The target is an HhH-GPD domain-containing protein from the TACK group.

Target sequence: MDKPDYLVWSRKYDKAYGWQAQRERELGAKFRKNKALSCKDLAAVVEWKFKDDSEKKTRALELVNRNSEEKVQRITSQILSLPNADDAYRLNCLTTLEGISPVLASVILTFFDPHNYGIFDLAIWKSLLGNAPPGLYTPQNYIRLLQALRKTAAKHNLDARTIDKALYKKNVDEAS

Starting binder sequence: MKVTIGDVEIEVSDDPESRAKDVDAKIEYLKKKFGNEEFVEAFAEAVKKGAQSFEFNGERYWPI

This is the structural model for those sequences.
């Protein structure tokens, strides 16, 4: 795909997922303003990611609700207050929170900085890197995905999240 | 609930007994597909327990 194709597919994503697109912008602005998340913010991320999977959403909410407000504020502020923090550092810190997998960590980082991050998703992995290893969802593999995502984004002078949205929506529409 | 191993998504029940059956139905297919029987067994055990993550050969993996 070239730059116009990415823009078309990214706009199709936003049209199809209007509520999720609006929540993403609202939460992202809040994270950038506060340089931290609250427990309520963690729950909102879970609800955003698992909107269409009620069983997974319920279980993930039970887990993230085990975190104290103090722990959430401390861990998230450690990684969001430093504009040039290392990706491995950010991921390793975030995954110490109860219920925060590399997937959910990618959502937090993407909302905070859509220029540099995208959602950790199998369809995006296949589009950029090909076959997924059996142990896909690790911090190390997310960093590999980010390298590929950022390379594509830089080539077209687009945000990483724009490439991510476009690949996701194109994959969903062509699979149906 | 969906869990992921490689390019495979598995729909599993929230109920532990049903979840074990859902995973067991896929084990032989997954072992043949990925060739790493020990990893597939570690993944299956973690999913049956409802674990958030598991360790395999010094690395941590998330099935969800």
């Amino acid at each position: 795909m070239d730059k116009p194709d990415y823009l078309v597919w990214s706009r199709k994503y936003d049209k199809a997922y209007g509520w999720q697109a609006q929540r993403e912008r609202e939460l992202g602005a809040k994270f950038r303003k506060n340089k931290a998340l609250s427990c309520k913010d963690l729950a909102a991320v879970v609800e955003w990611k698992f909107k269409d999977d009620s069983e997974k959403k319920t279980r993930a909410l039970e887990l993230v609700n085990r975190n104290s407000e103090e722990k959430v504020q401390r861990i998230t502020s450690q990684i969001l207050s430093l504009p040039n923090a290392d990706d491995a550092y950010r991921l390793n810190c975030l995954t110490t929170l109860e219920g925060i997998s590399p997937v959910l960590a990618s959502v937090i980082l993407t909302f905070f900085d859509p220029h540099n991050y995208g959602i950790f998703d199998l369809a995006i992995w296949k589009s950029l890197l090909g076959n997924a290893p059996p142990g896909l969802y690790t911090p190390q593999n997310y960093i590999r995905l980010l390298q590929a995502l950022r390379k594509t984004a830089a080539k077209h002078n687009l945000d990483a999240r724009t490439i991510d949205k476009a690949l996701y929506k194109k994959n969903v529409d062509e699979a149906s | 609930m969906k869990v992921t191993i490689g390019d495979v998504e598995i729909e599993v029940s929230d109920d532990p007994e049903s979840r074990a059956k859902d995973v067991d139905a896929k084990i032989e297919y997954l072992k043949k597909k990925f060739g790493n029987e020990e990893f597939v067994e570690a993944f299956a055990e973690a999913v049956k327990k409802g674990a958030q993550s598991f360790e395999f050969n010094g690395e941590r993996y998330w099935p969800i």

All structures and binding effects described here are computed predictions, not measurements.

## Mutant 1: Gln52Arg

The binder's loop residue Gln52 packs against target Leu63 and hydrogen-bonds to Glu98 and the Gly99 backbone. With Gln52Arg, predicted binding worsens, so the starting design remains the reference, the design to beat. Arginine forms a salt bridge with Glu98 and a hydrogen bond to the Leu97 backbone, but these apparently cannot make up for losing Leu63 and Gly99.

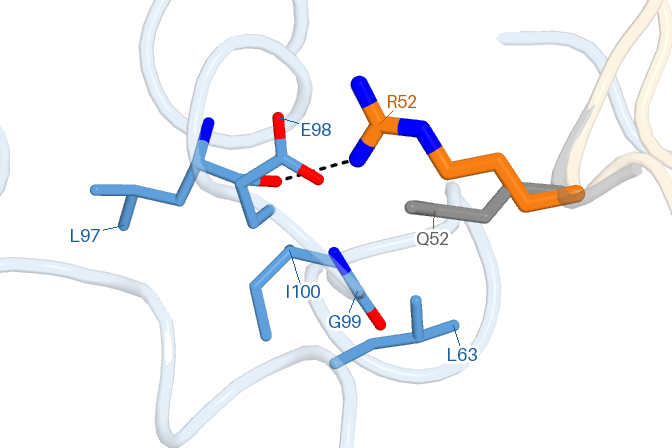
Gln52Arg, with the old side chain in gray, the new one in orange and target Leu63, Leu97, Glu98 and Gly99 in blue. Only one of the repeated predictions is pictured each time, with dashes for its possible hydrogen bonds; some don't hold up in repeat predictions, and the text doesn't count them.

## Mutant 2: Thr4Val

Thr4, on the binder's first strand, rests against target Tyr137. The predicted binding verdict for Thr4Val is roughly steady, and the reference stands. The similarly shaped valine keeps the contact, suggesting that threonine's hydroxyl contributes little.

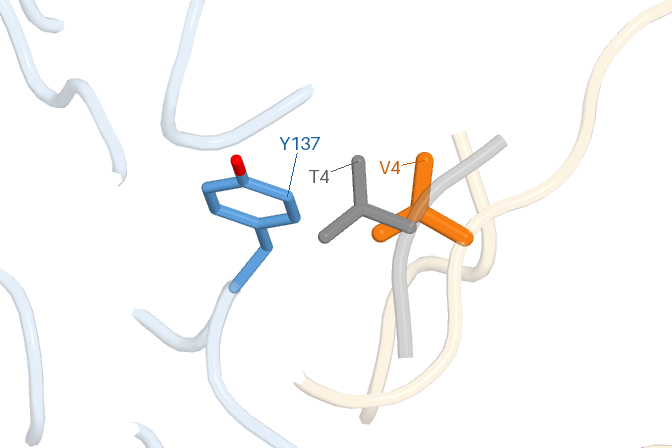
Thr4Val beside target Tyr137.

## Mutant 3: Gln52Glu

Gln52Glu puts a negative charge on the binder side chain that meets target Leu63, Glu98 and Gly99. The computed outcome is an improvement, and this mutant becomes the reference.

Glutamate keeps the Leu63 and Gly99 contacts but loses the bond to Glu98. Elsewhere, binder Arg60 gains a hydrogen bond to the target's Thr95 backbone, while binder Trp62 loses its backbone bond to target Tyr137. Comparison with arginine suggests that fit matters more here than pairing with Glu98, though the contacts do not fully explain the gain.

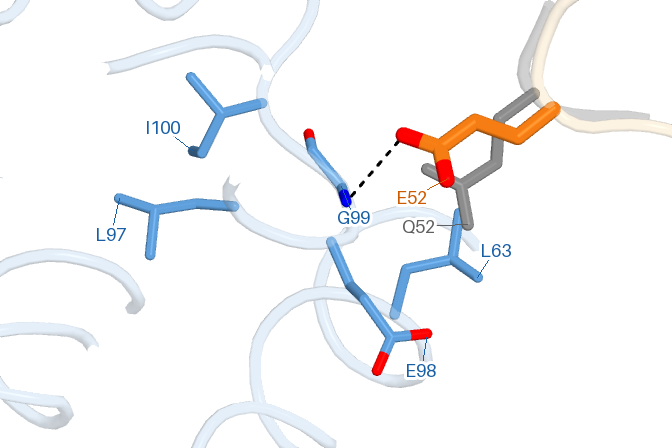
Gln52Glu among target Leu63, Glu98 and Gly99.

## Mutant 4: Trp62Thr

The binder's loop residue Trp62 packs against target Thr95, Ser101, Pro102, Tyr137, Thr138 and Pro139. Relative to the reference, Trp62Thr makes a far poorer predicted binder and is discarded. The mutant cannot be placed reliably on the target, probably because threonine is too small to span the surface that tryptophan covers.

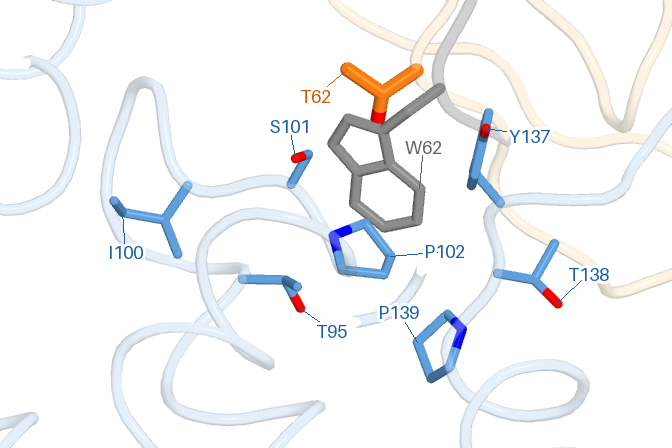
Trp62Thr laid onto the reference's pose, with target Thr95, Pro102, Tyr137 and Pro139.

## Mutant 5: Trp62His

Trp62His offers the same target pocket, around Pro102 and Tyr137, a smaller and more polar aromatic ring. Predicted binding worsens sharply, and tryptophan stays. Again no trustworthy binding arrangement emerges. Aromaticity alone seems insufficient, so the size and nonpolar face of the indole are the likely requirements.

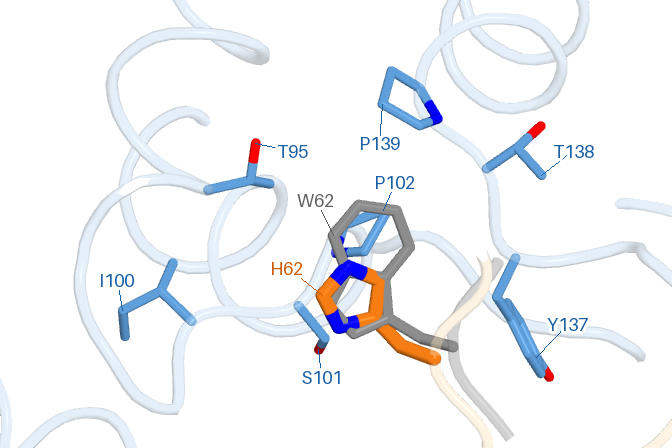
Trp62His near target Thr95, Pro102, Tyr137 and Pro139.

## Mutant 6: Met1Tyr

In the reference, Met1 begins the binder's first strand and leans on target Arg59. The modelled binding verdict for Met1Tyr is improved, and it joins Gln52Glu in the reference.

Tyrosine packs against target Glu55, Lys56 and Arg59, hydrogen-bonds to Arg59, and bonds through its backbone to Glu55. Binder Asp14 also gains a salt bridge with Arg59. A broad ring with a polar tip plausibly suits these long side chains, with their nonpolar stems and charged ends.

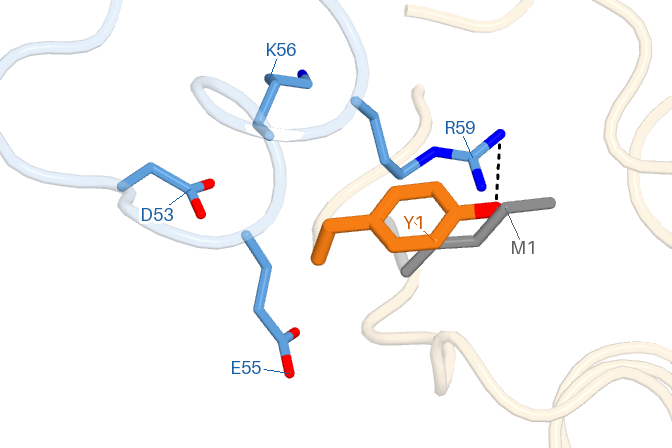
Met1Tyr against target Glu55, Lys56 and Arg59.

## Mutant 7: Phe39Val

Phe39, on the binder's second helix, covers target Pro134 and Gly135. It is changed to valine, and the expected outcome is a steep decline, leaving the reference unchanged.

Valine reaches Pro134 but not Gly135. Binder Arg60 loses its bond to target Thr95 and binder Trp62 its packing on target Tyr137, although binder Asp7 now touches target Lys126. Shortening the side chain seems to unsettle the wider interface.

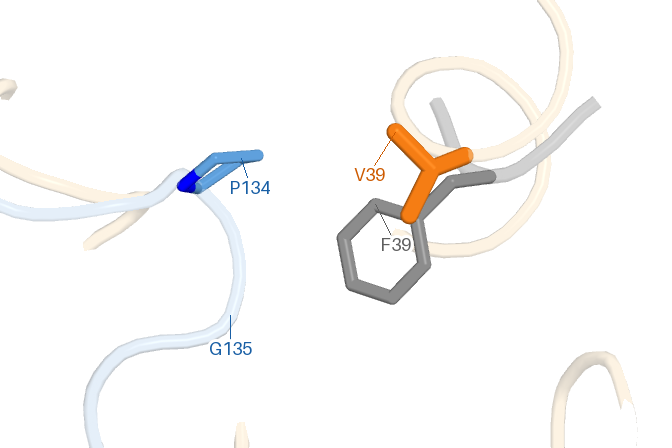
Phe39Val beside target Pro134 and Gly135.

## Mutant 8: Arg60Gln

Arg60, on the binder's fourth strand, hydrogen-bonds to the target's Thr95 backbone. Relative to the reference, Arg60Gln makes a poorer predicted binder and is dropped. Glutamine only grazes target Thr138. It can donate hydrogen bonds too, but probably lacks the reach for Thr95.

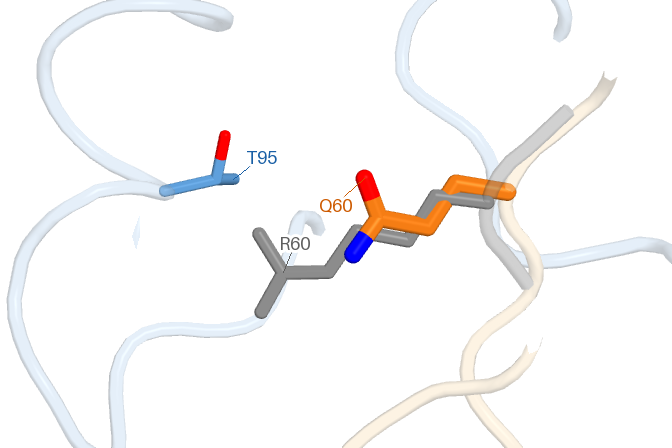
Arg60Gln near target Thr95.

## Mutant 9: Asp7Tyr

The binder's loop residue Asp7 lies against target Leu122. With Asp7Tyr, computed binding worsens greatly, and aspartate is retained.

Tyrosine leaves Leu122, packs on target Asn131 and bonds through its backbone to Lys126. Binder Gly6 gains a backbone bond to target Pro133, and binder Glu11 moves away from the like charge of target Glu55. These seemingly helpful changes do not explain the decline; the bulky ring may strain the loop.

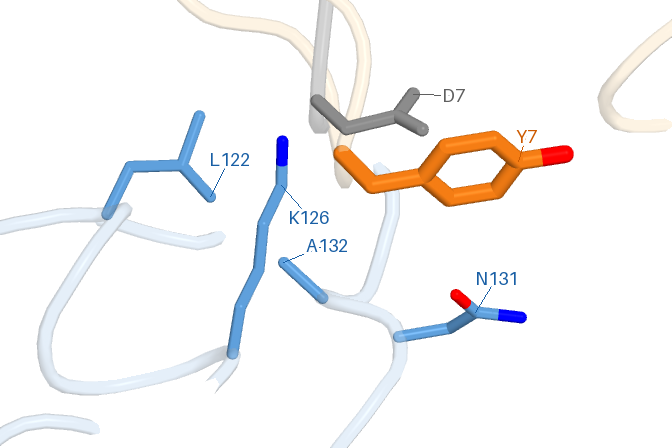
Asp7Tyr with target Leu122, Lys126 and Asn131.

## Mutant 10: Gly6Arg

Gly6, in the same binder loop, makes a backbone-to-backbone hydrogen bond with target Pro134. The predicted verdict for Gly6Arg is much worse binding, so the reference stands.

Arginine packs on target Pro133 and Pro134 and bonds to the Ala132 backbone. The original backbone bond disappears, as does the salt bridge from binder Asp14 to target Arg59. Glycine probably allows a close approach or backbone shape that arginine cannot match.

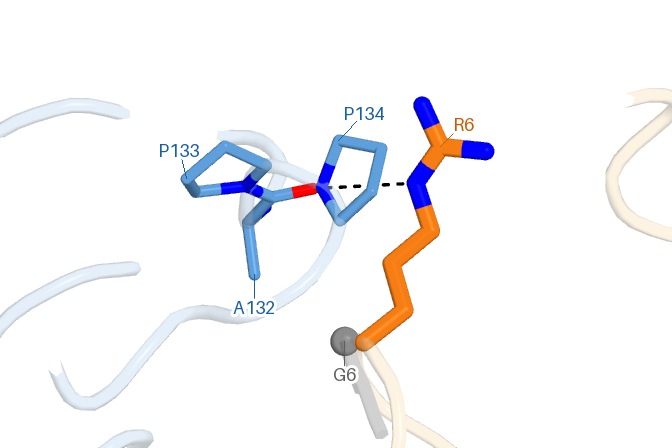
Gly6Arg beside target Ala132, Pro133 and Pro134.

## Mutant 11: Ile64Val

Ile64, at the binder's C terminus, only brushes target Lys56, Ser101, Val103 and Tyr137. It is shortened to valine, with essentially no change in modelled binding, and the reference keeps isoleucine. Valine rests on Lys56. Neither aliphatic side chain appears to engage this site much.

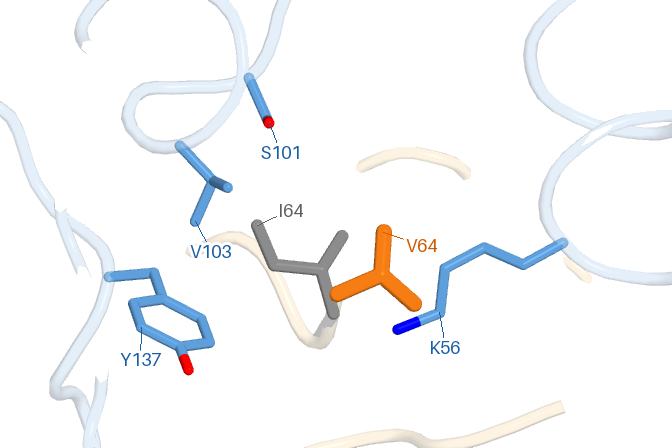
Ile64Val among target Lys56, Ser101, Val103 and Tyr137.

## Mutant 12: Ile5Leu

Ile5, on the binder's first strand, packs against target Pro134. Relative to the reference, Ile5Leu makes a poorer predicted binder and is not kept.

Leucine still touches Pro134, but binder Tyr1 loses its packing on target Glu55 and Lys56, and binder Lys2 its backbone bond to Lys56. Isoleucine's shape may help hold the whole strand in position.

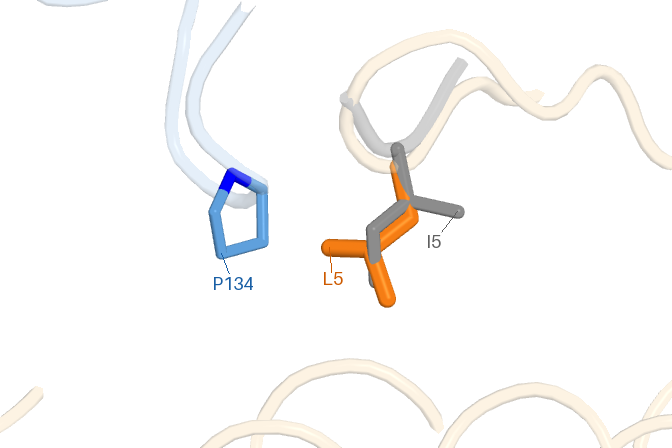
Ile5Leu against target Pro134.

## Mutant 13: Ile64Phe

Ile64Phe places an aromatic ring where the binder's isoleucine lightly touches target Lys56, Ser101, Val103 and Tyr137. Predicted binding improves, and the mutation enters the reference alongside Met1Tyr and Gln52Glu.

Phenylalanine packs on target Phe50 and Lys56, and its backbone hydrogen-bonds to Ser101. The ring likely fills space that both isoleucine and valine leave open.

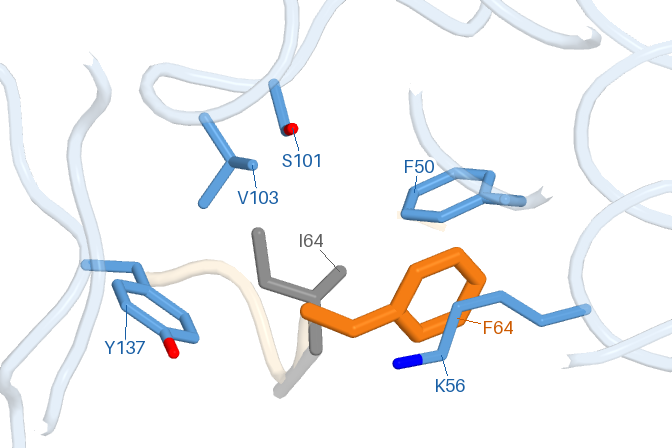
Ile64Phe with target Phe50, Lys56 and Ser101.

## Mutant 14: Tyr61Glu

Tyr61, on the binder's fourth strand, lies over target Gly135 and Thr138. The computed binding verdict for Tyr61Glu is far worse, and tyrosine stays. Glutamate merely skims Gly135, Tyr137 and Thr138. This uncharged stretch of the target probably suits a flat ring better than a flexible side chain whose charge needs water or a partner.

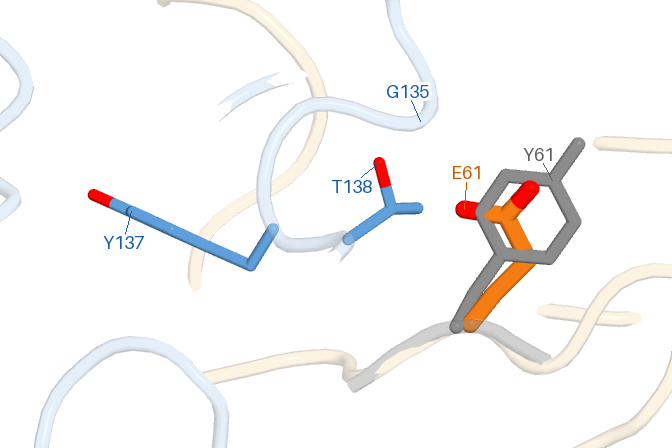
Tyr61Glu near target Gly135, Tyr137 and Thr138.

## Mutant 15: Phe39Val

Binder Phe39, which covers target Pro134 and Gly135, is again changed to valine, now with Phe64 present. The predicted outcome is a large decline, and the reference is unchanged.

Valine once more misses Gly135. Hydrogen bonds vanish from binder Lys2, Arg60 and Trp62 to target Asp53, Thr95 and Tyr137, respectively. The same result in two backgrounds supports the idea that the ring steadies the interface.

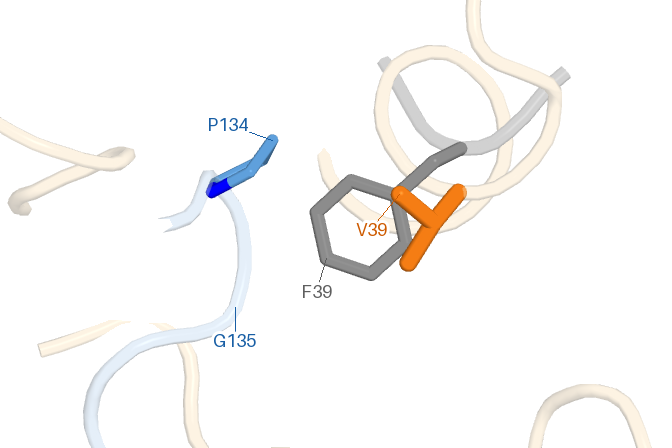
Phe39Val with target Pro134 and Gly135.

## Mutant 16: Ile5Thr

Ile5Thr gives the binder a smaller, polar side chain where isoleucine packs on target Pro134. Relative to the reference, the mutant is expected to bind far more poorly, and it is set aside.

Threonine trades packing for a hydrogen bond to the Pro134 backbone, and binder Asp7 touches target Leu122. Backbone bonds are lost from binder Lys2, Trp62 and Phe64 to target Asp53, Tyr137 and Ser101, respectively. Together with leucine, this suggests that both nonpolar bulk and branching pattern matter.

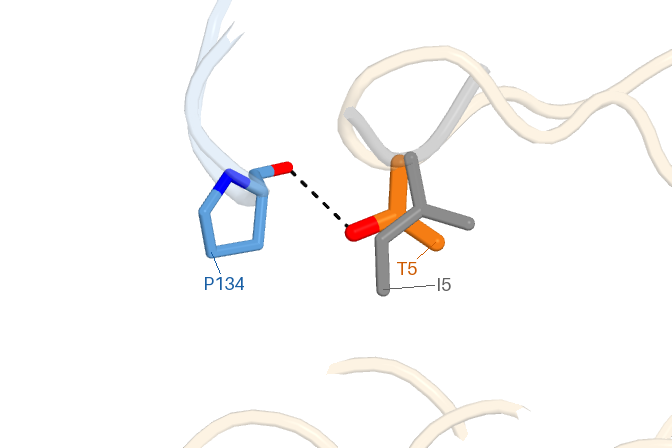
Ile5Thr beside target Pro134.

## Mutant 17: Tyr1Met

Tyr1Met restores the binder's original residue where tyrosine packs on target Glu55, Lys56 and Arg59. Predicted binding worsens sharply, so tyrosine remains.

Methionine keeps the backbone bond to Glu55 but packs only on Arg59, and binder Lys2 loses its backbone bonds to target Asp53 and Lys56. Binder Asp7 and Phe64 gain contacts with target Leu122 and Arg59, and binder Arg19 moves away from the like-charged Arg59, evidently without compensating. The ring probably anchors this end of the strand.

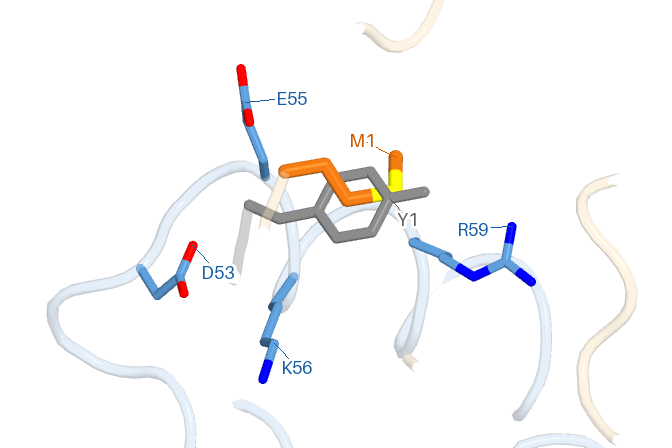
Tyr1Met against target Asp53, Glu55, Lys56 and Arg59.

## What the target wants

The best design is Met1Tyr+Gln52Glu+Ile64Phe. It has a confidently modelled interface and is predicted to bind far better than the starting design.

Final binder sequence: YKVTIGDVEIEVSDDPESRAKDVDAKIEYLKKKFGNEEFVEAFAEAVKKGAESFEFNGERYWPF

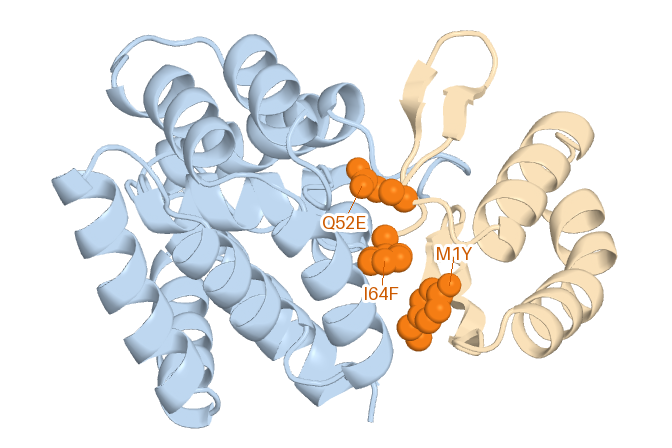
The final complex, with the target in pale blue, the binder in pale orange and the side chains that differ from the start as orange spheres.

The predictions favor large aromatic side chains across this interface. Binder Trp62 fills the site between target Pro102 and Tyr137, while binder Phe39 and Tyr61 cover the target loop from Pro134 to Thr138. At the binder's ends, Tyr1 suits target Glu55, Lys56 and Arg59, and Phe64 reaches target Phe50.

Near target Pro134, the predictions favor isoleucine at binder position 5, glycine at 6, and aspartate over tyrosine at 7. They prefer glutamate at 52, fitting target Leu63 and Gly99, and arginine at 60, long enough to reach target Thr95. Position 4 accepts threonine or valine.

The changes to avoid, by these predictions, are shrinking the aromatic residues, adding bulk to the binder's Gly6–Asp7 loop, and giving up close packing for a new hydrogen bond or salt bridge.